Side-chain changes in a minibinder against a helix-turn-helix regulator

The target was a helix-turn-helix transcriptional regulator from Actinomycetes, or possibly one domain of it.

Target sequence: MNGLTDREREVLALVGRGMSNEEIARELVLSPATAKTHVSRAMVKLGVRDRAQLVVLAYETALVTPGWSRDG

Starting binder: SRIFERLFAFVRTLLRVLDNSPSFSPRIKRKLRRSLSVLRRLLENVRRKGGSGATAADLREIRRARREVLHLIFNFDDEDDAEEEEEEQ

Predicted structure:
């Protein structure tokens, strides 16, 4: 899981927030095709076959939840 | 309350993505929707209490419901195979 680029991690965080590829493209100033490619590459690197699995991984890892607290 | 808001978003996002998922059978989608509905209801109950009224039992049930959702999402092949066994006489 350490093989994600900074861009792929940004995209993963946005997927976890429920954003579509078009919304991700707009947010990161990318084409929709480029955003889709980053999502697909993240899926391959994380070993998942479905966007739903990617959403779960985004929520289970620290990659997408910068505000969560470890002391709790 | 931030944790519960993220769990609400998690449920909402999964329900939206699940509708268009090509990997899950209609049967698994139905199980997932049912489990997500349970989780949503538990979260709504805690929200009505204002978060500060959440009991330890509330949190255990939320964690259990979320764990069931995760299990289905990552073990859907095994769940479909188990049902096939029940149909054979």
């Amino acid at each position: 899981m350490n093989g994600l680029t900074d861009r792929e991690r940004e995209v993963l965080a946005l997927v976890g927030r429920g954003m579509s590829n078009e919304e991700i493209a707009r947010e990161l100033v990318l084409s929709p095709a480029t955003a889709k490619t980053h999502v697909s590459r993240a899926m391959v690197k994380l070993g998942v076959r479905d966007r739903a699995q990617l959403v779960v991984l985004a929520y289970e890892t620290a990659l997408v939840t910068p505000g969560w607290s470890r002391d709790g | 309350s931030r944790i519960f808001e993220r769990l609400f978003a998690f449920v909402r996002t999964l329900l939206r993505v699940l509708d268009n998922s090509p990997s899950f059978s209609p049967r698994i989608k139905r199980k997932l929707r049912r489990s997500l509905s349970v989780l949503r209801r538990l979260l709504e109950n805690v929200r009505r209490k204002g978060g500060s009224g959440a009991t330890a039992a509330d949190l255990r049930e939320i964690r259990r419901a979320r764990r069931e959702v995760l299990h289905l999402i990552f073990n859907f092949d095994d769940e479909d195979d188990a049902e096939e066994e029940e149909e054979e006489q």

All structures and shifts in binding described here were predicted by computation, and none was confirmed by measurement.

For the first binder mutant, A9->I/I73->V, the predicted outcome was essentially unchanged affinity. Position 9, in helix 1, only grazed target Y59 with either side chain. In helix 3, V73 kept the backbone hydrogen bond to target Q53 and the packing against Q53 and V56, suggesting that a slightly smaller branched side chain sufficed. The starting design remained the running best.

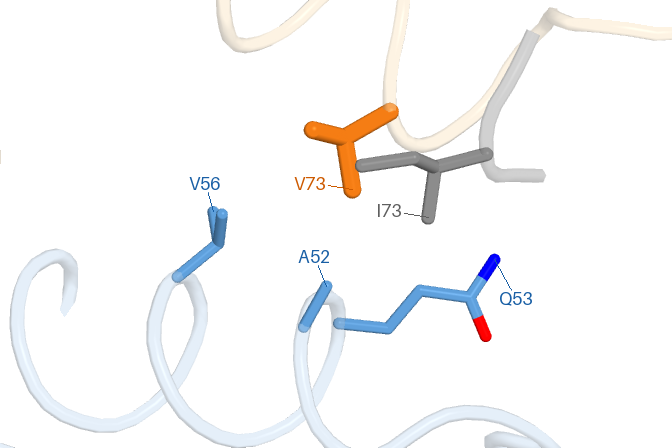
I73->V beside target A52, Q53 and V56, with the old side chain gray, the new one orange and target residues blue. Dashes in these pictures mark polar contacts in a single prediction; the text counts only contacts that most of the models share.

Compared with the running best, the binder carrying S23->W showed a predicted loss of affinity. The loop serine had made hydrogen bonds to target D50, including a backbone bond. Tryptophan still lay against D50 but lost these bonds, and its bulk apparently could not replace them.

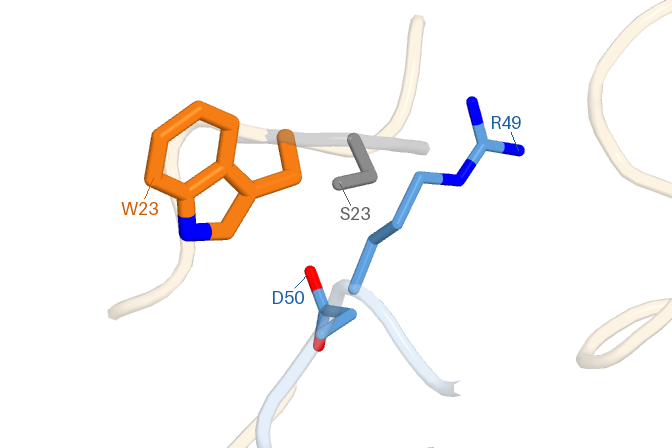
S23->W beside target R49 and D50.

The mutant A9->N was predicted to be level with the running best. Asparagine, like alanine and isoleucine, merely brushed target Y59, so this position seemed to contribute little.

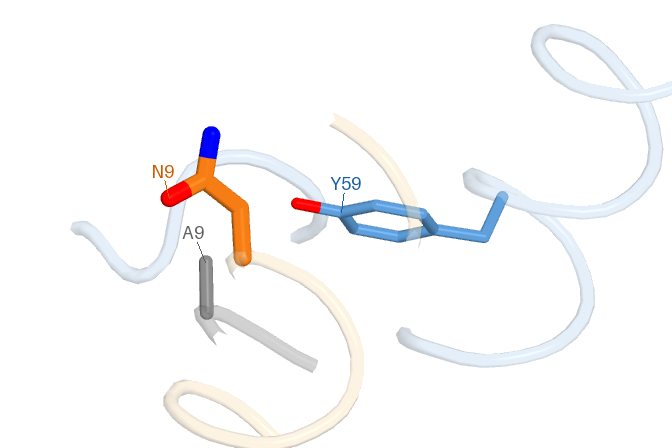
A9->N beside target Y59.

Introducing R6->Y/I73->H brought a decline in predicted binding. Binder R6, in helix 1, had rested on target T65 and W68, and I73 on target Q53 and V56. The mutant could not be placed reliably on the target, so its contacts offered no explanation.

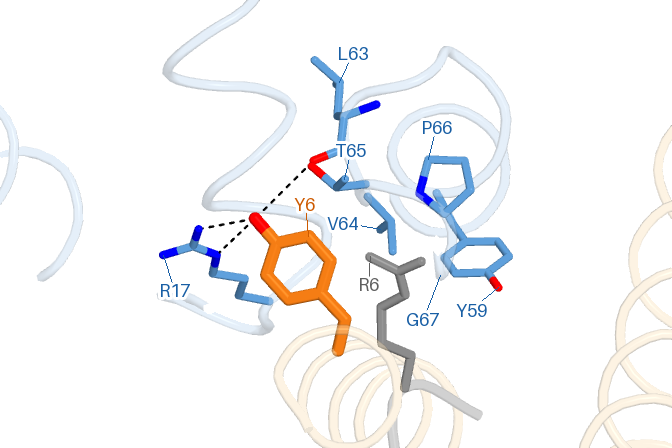
R6->Y with nearby target residues, including Y59, L63 and T65.

T13->Y/F76->Q was expected to impair binding. In helix 1, tyrosine retained threonine's contacts with target G18 and V55, although neighboring binder L14 lost V55. In helix 3, glutamine gave up phenylalanine's packing against target R49 and only skimmed Q53. Either loss could have mattered.

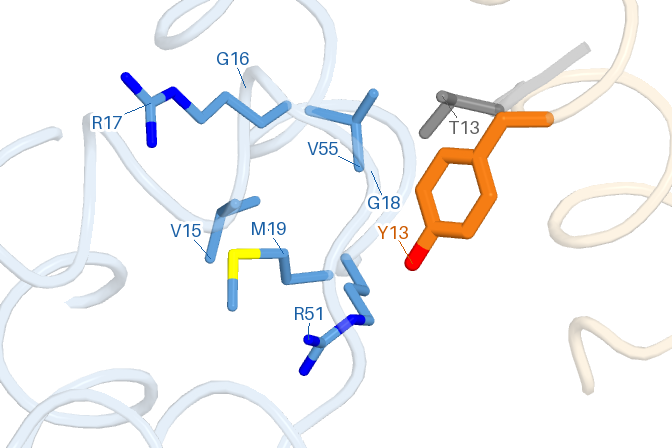
T13->Y among target residues including R17, G18, R51 and V55.

Under L70->N/I73->Y, predicted affinity fell sharply. Both original helix 3 residues had packed against target V56, and no dependable arrangement of the complex emerged for the mutant. A polar amide and a large ring may have suited that nonpolar surface poorly, but their effects could not be separated.

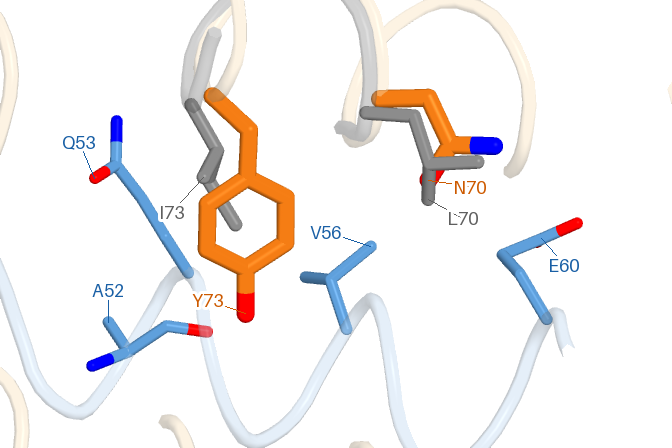
L70->N/I73->Y laid onto the earlier design's pose, with target A52, Q53, V56 and E60.

For R16->K/F76->L, the prediction was about the same affinity. In helix 1, lysine formed a hydrogen bond to the backbone of target G18, which arginine had scarcely reached. Leucine preserved the packing against target R49, while binder D77 lost its salt bridge to that residue. These differences may have been small or may have cancelled, and the starting design was retained.

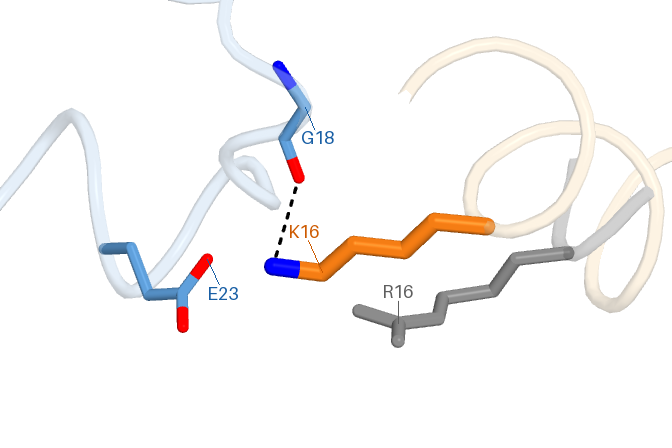
R16->K beside target G18 and E23.

Relative to the running best, the binder carrying L70->R showed a predicted gain in affinity. Leucine had touched target V56, whereas arginine lay against target E60 and formed a salt bridge with it. Binder R66 lost its own bridge to E60, and S23 its backbone bond to target D50, while binder L7 and F10 gained contacts with target Y59 and V55, respectively. Position 70 was plausibly the better place from which to pair a positive charge with E60. This mutant became the running best.

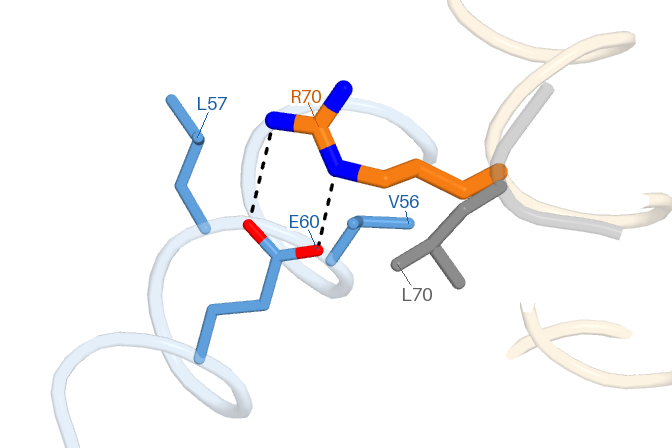
L70->R beside target V56, L57 and E60.

On this new background, S23->Y was a predicted regression. Tyrosine lay against target R49 and D50 but lacked serine's hydrogen bond to D50, echoing tryptophan. Binder R6 also lost contact with target T65, and binder T13 with target G18.

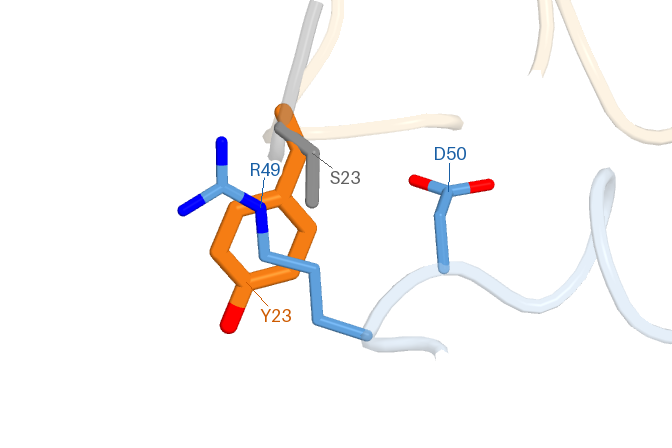
S23->Y beside target R49 and D50.

Introducing F74->H/F76->W produced a steep decline in predicted binding. In helix 3, F74 had covered target Q53, V56 and L57; histidine instead made a hydrogen bond to target E60. W76 lost target R49 and found no lasting partner, and the binder shifted on the target. One new polar bond was apparently a poor exchange for the packing of both phenylalanines.

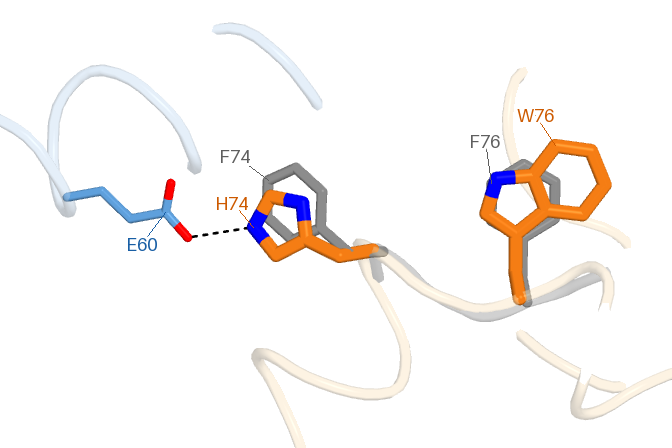
F74->H/F76->W near target E60, with the old binder laid onto the new pose.

S21->N was predicted to weaken binding. Both residues made a hydrogen bond from the binder's loop to target D50, and binder R16 even gained a salt bridge with target E23. The contacts did not explain the loss.

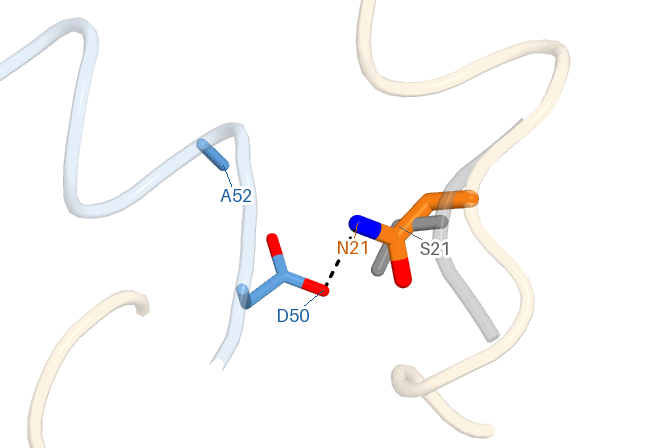
S21->N beside target D50 and A52.

Under L14->F/R16->N, computed affinity dropped a long way. In the running best, L14 of helix 1 fitted against target A52, V55 and V56, and R16 now bonded to the backbone of target G18. Phenylalanine lost V55, asparagine held no stable contact, and binder F24 came away from target D50. The ring may have fitted badly, the amide may have been too short, or both.

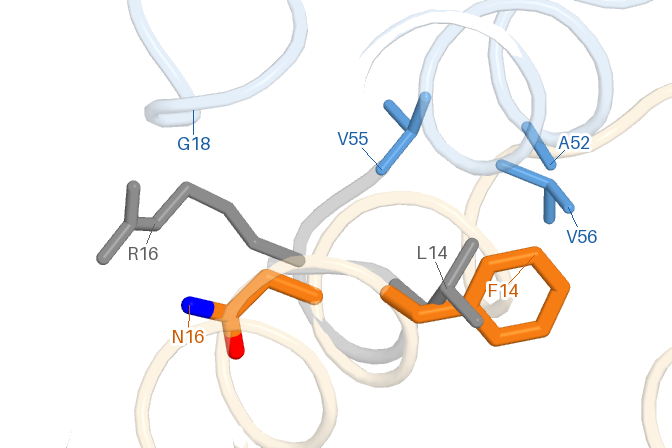
L14->F/R16->N with target G18, A52, V55 and V56.

For L14->M/F76->W, the predicted outcome was a loss of affinity. Methionine kept leucine's contacts with target A52, V55 and V56, while tryptophan left target R49 and only grazed Q53. This pointed toward position 76, although neither change was tested alone.

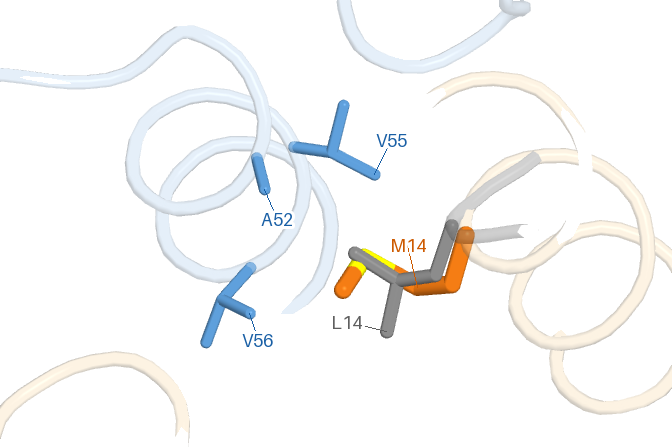
L14->M beside target A52, V55 and V56.

Against the running best, the binder carrying F24->H showed lower predicted affinity. This loop phenylalanine had rested on target D50 and A52. Histidine stayed on D50 and added a hydrogen bond to it but lost A52, suggesting that the nonpolar contact was worth more.

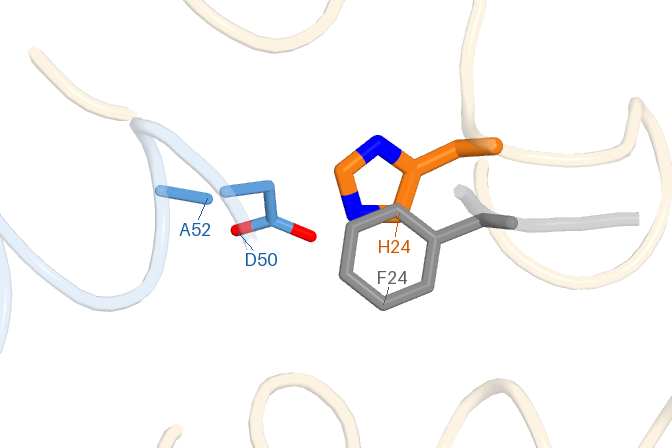
F24->H beside target D50 and A52.

The mutant T13->I/L18->V was a predicted improvement on the running best. Isoleucine kept threonine's contacts with target G18 and V55 and added target R17. V18, also in helix 1, lightly touched target A52, where leucine had made no consistent contact. Replacing a hydroxyl with more hydrocarbon at position 13 plausibly extended the packing, but neither change was isolated. Both were carried forward with R70.

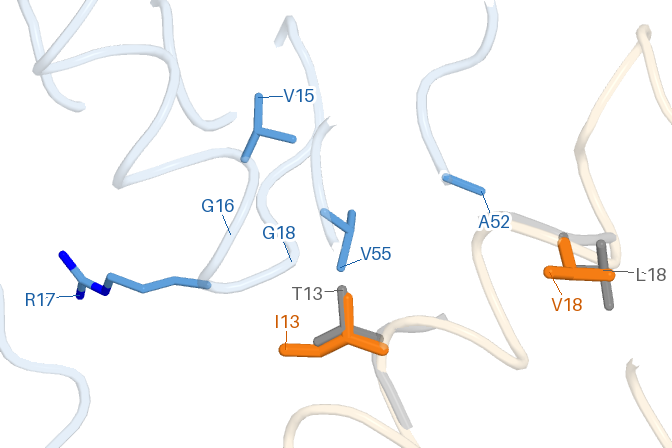
T13->I/L18->V with target residues including R17, G18, A52 and V55.

Introducing S23->Y into this running best again lowered predicted binding. Tyrosine once more traded the hydrogen bond to target D50 for contact with target R49. A new contact between binder I3 and target W68 evidently did not compensate.

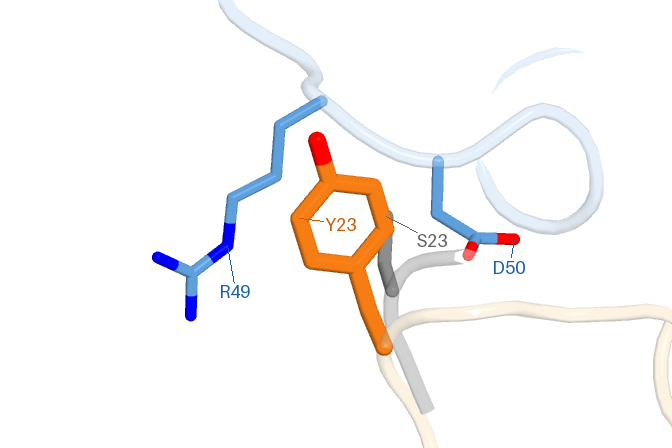
S23->Y with target R49 and D50.

L59->R/R66->F, both in helix 3, was expected to impair binding. L59 had held no regular target contact, and arginine only brushed target W68. Phenylalanine settled against target E60 and L63, where R66 had skimmed Y59 and L63. Binder I3 gained target W68, and target V56 gained binder R70 but lost binder L14. Removing a positive charge near E60, or a leucine that might support the binder's fold, could have been costly; the contacts left this unresolved.

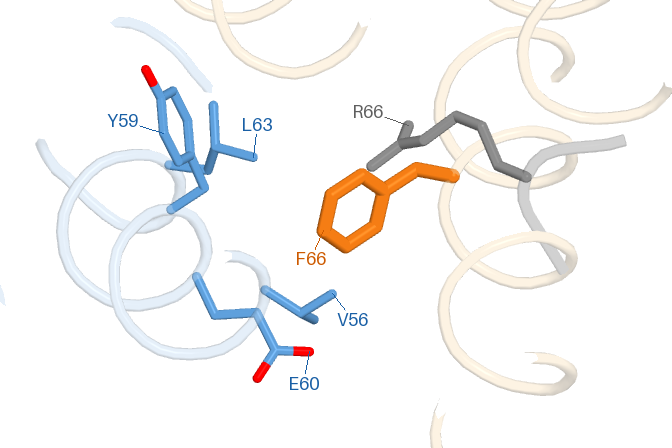
R66->F beside target V56, Y59, E60 and L63.

Under S23->Y/L59->R, modelled affinity moved far downward. Y23 again lacked the hydrogen bond to target D50, and R59 hardly reached target W68, although binder I3 and L7 both packed there. Because S23->Y alone had cost less on the same background, L59->R probably added a penalty, for reasons the contacts did not reveal.

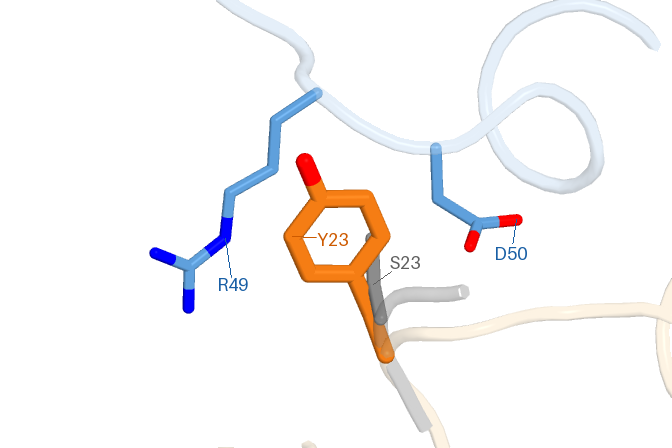
S23->Y next to target R49 and D50.

The best design overall carried T13->I/L18->V/L70->R. It was predicted to bind far better than the starting design, and its interface was modelled with confidence.

Final binder: SRIFERLFAFVRILLRVVDNSPSFSPRIKRKLRRSLSVLRRLLENVRRKGGSGATAADLREIRRARREVRHLIFNFDDEDDAEEEEEEQ

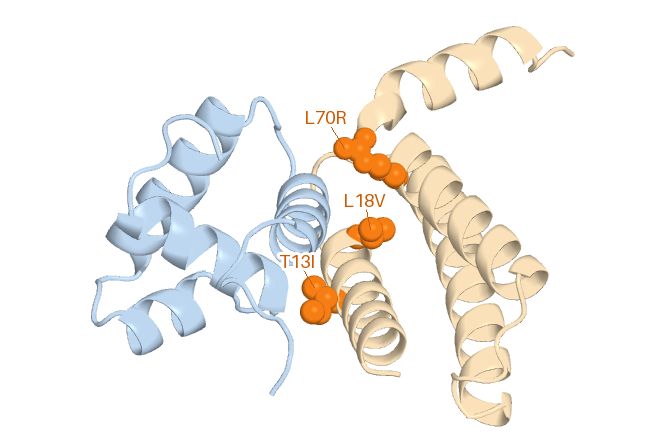
The whole final complex, with the target pale blue, the binder pale orange and side chains that differ from the start as orange spheres.

The predictions favored a nonpolar core over target A52, V55, V56, L57 and Y59. Binder helix 1 supplied L7, F10, I13, L14 and V17, with I13 favored in company with V18. Helix 3 supplied F74 and a branched aliphatic residue at 73, where valine also appeared acceptable. Around this core, they favored arginine at binder position 70 to pair with target E60, small hydrogen-bonding serines at 21 and 23 for target D50, and phenylalanine at 24 to reach target A52. Binder F76 packed against target R49, and leucine seemed tolerable there. Binder D77 bridged to R49 and binder R16 bonded to target G18, although neither interaction was shown to be essential.

The predictions disfavored large rings at binder position 23, asparagine at 21, histidine at 24 and probably arginine at 59. On the weaker evidence of paired changes, they also discouraged rings at 14 and 73, histidine at 74, and glutamine or tryptophan at 76. Overall, they favored preserving both the nonpolar packing and the serine hydrogen bonds to target D50 over trading either for a new contact.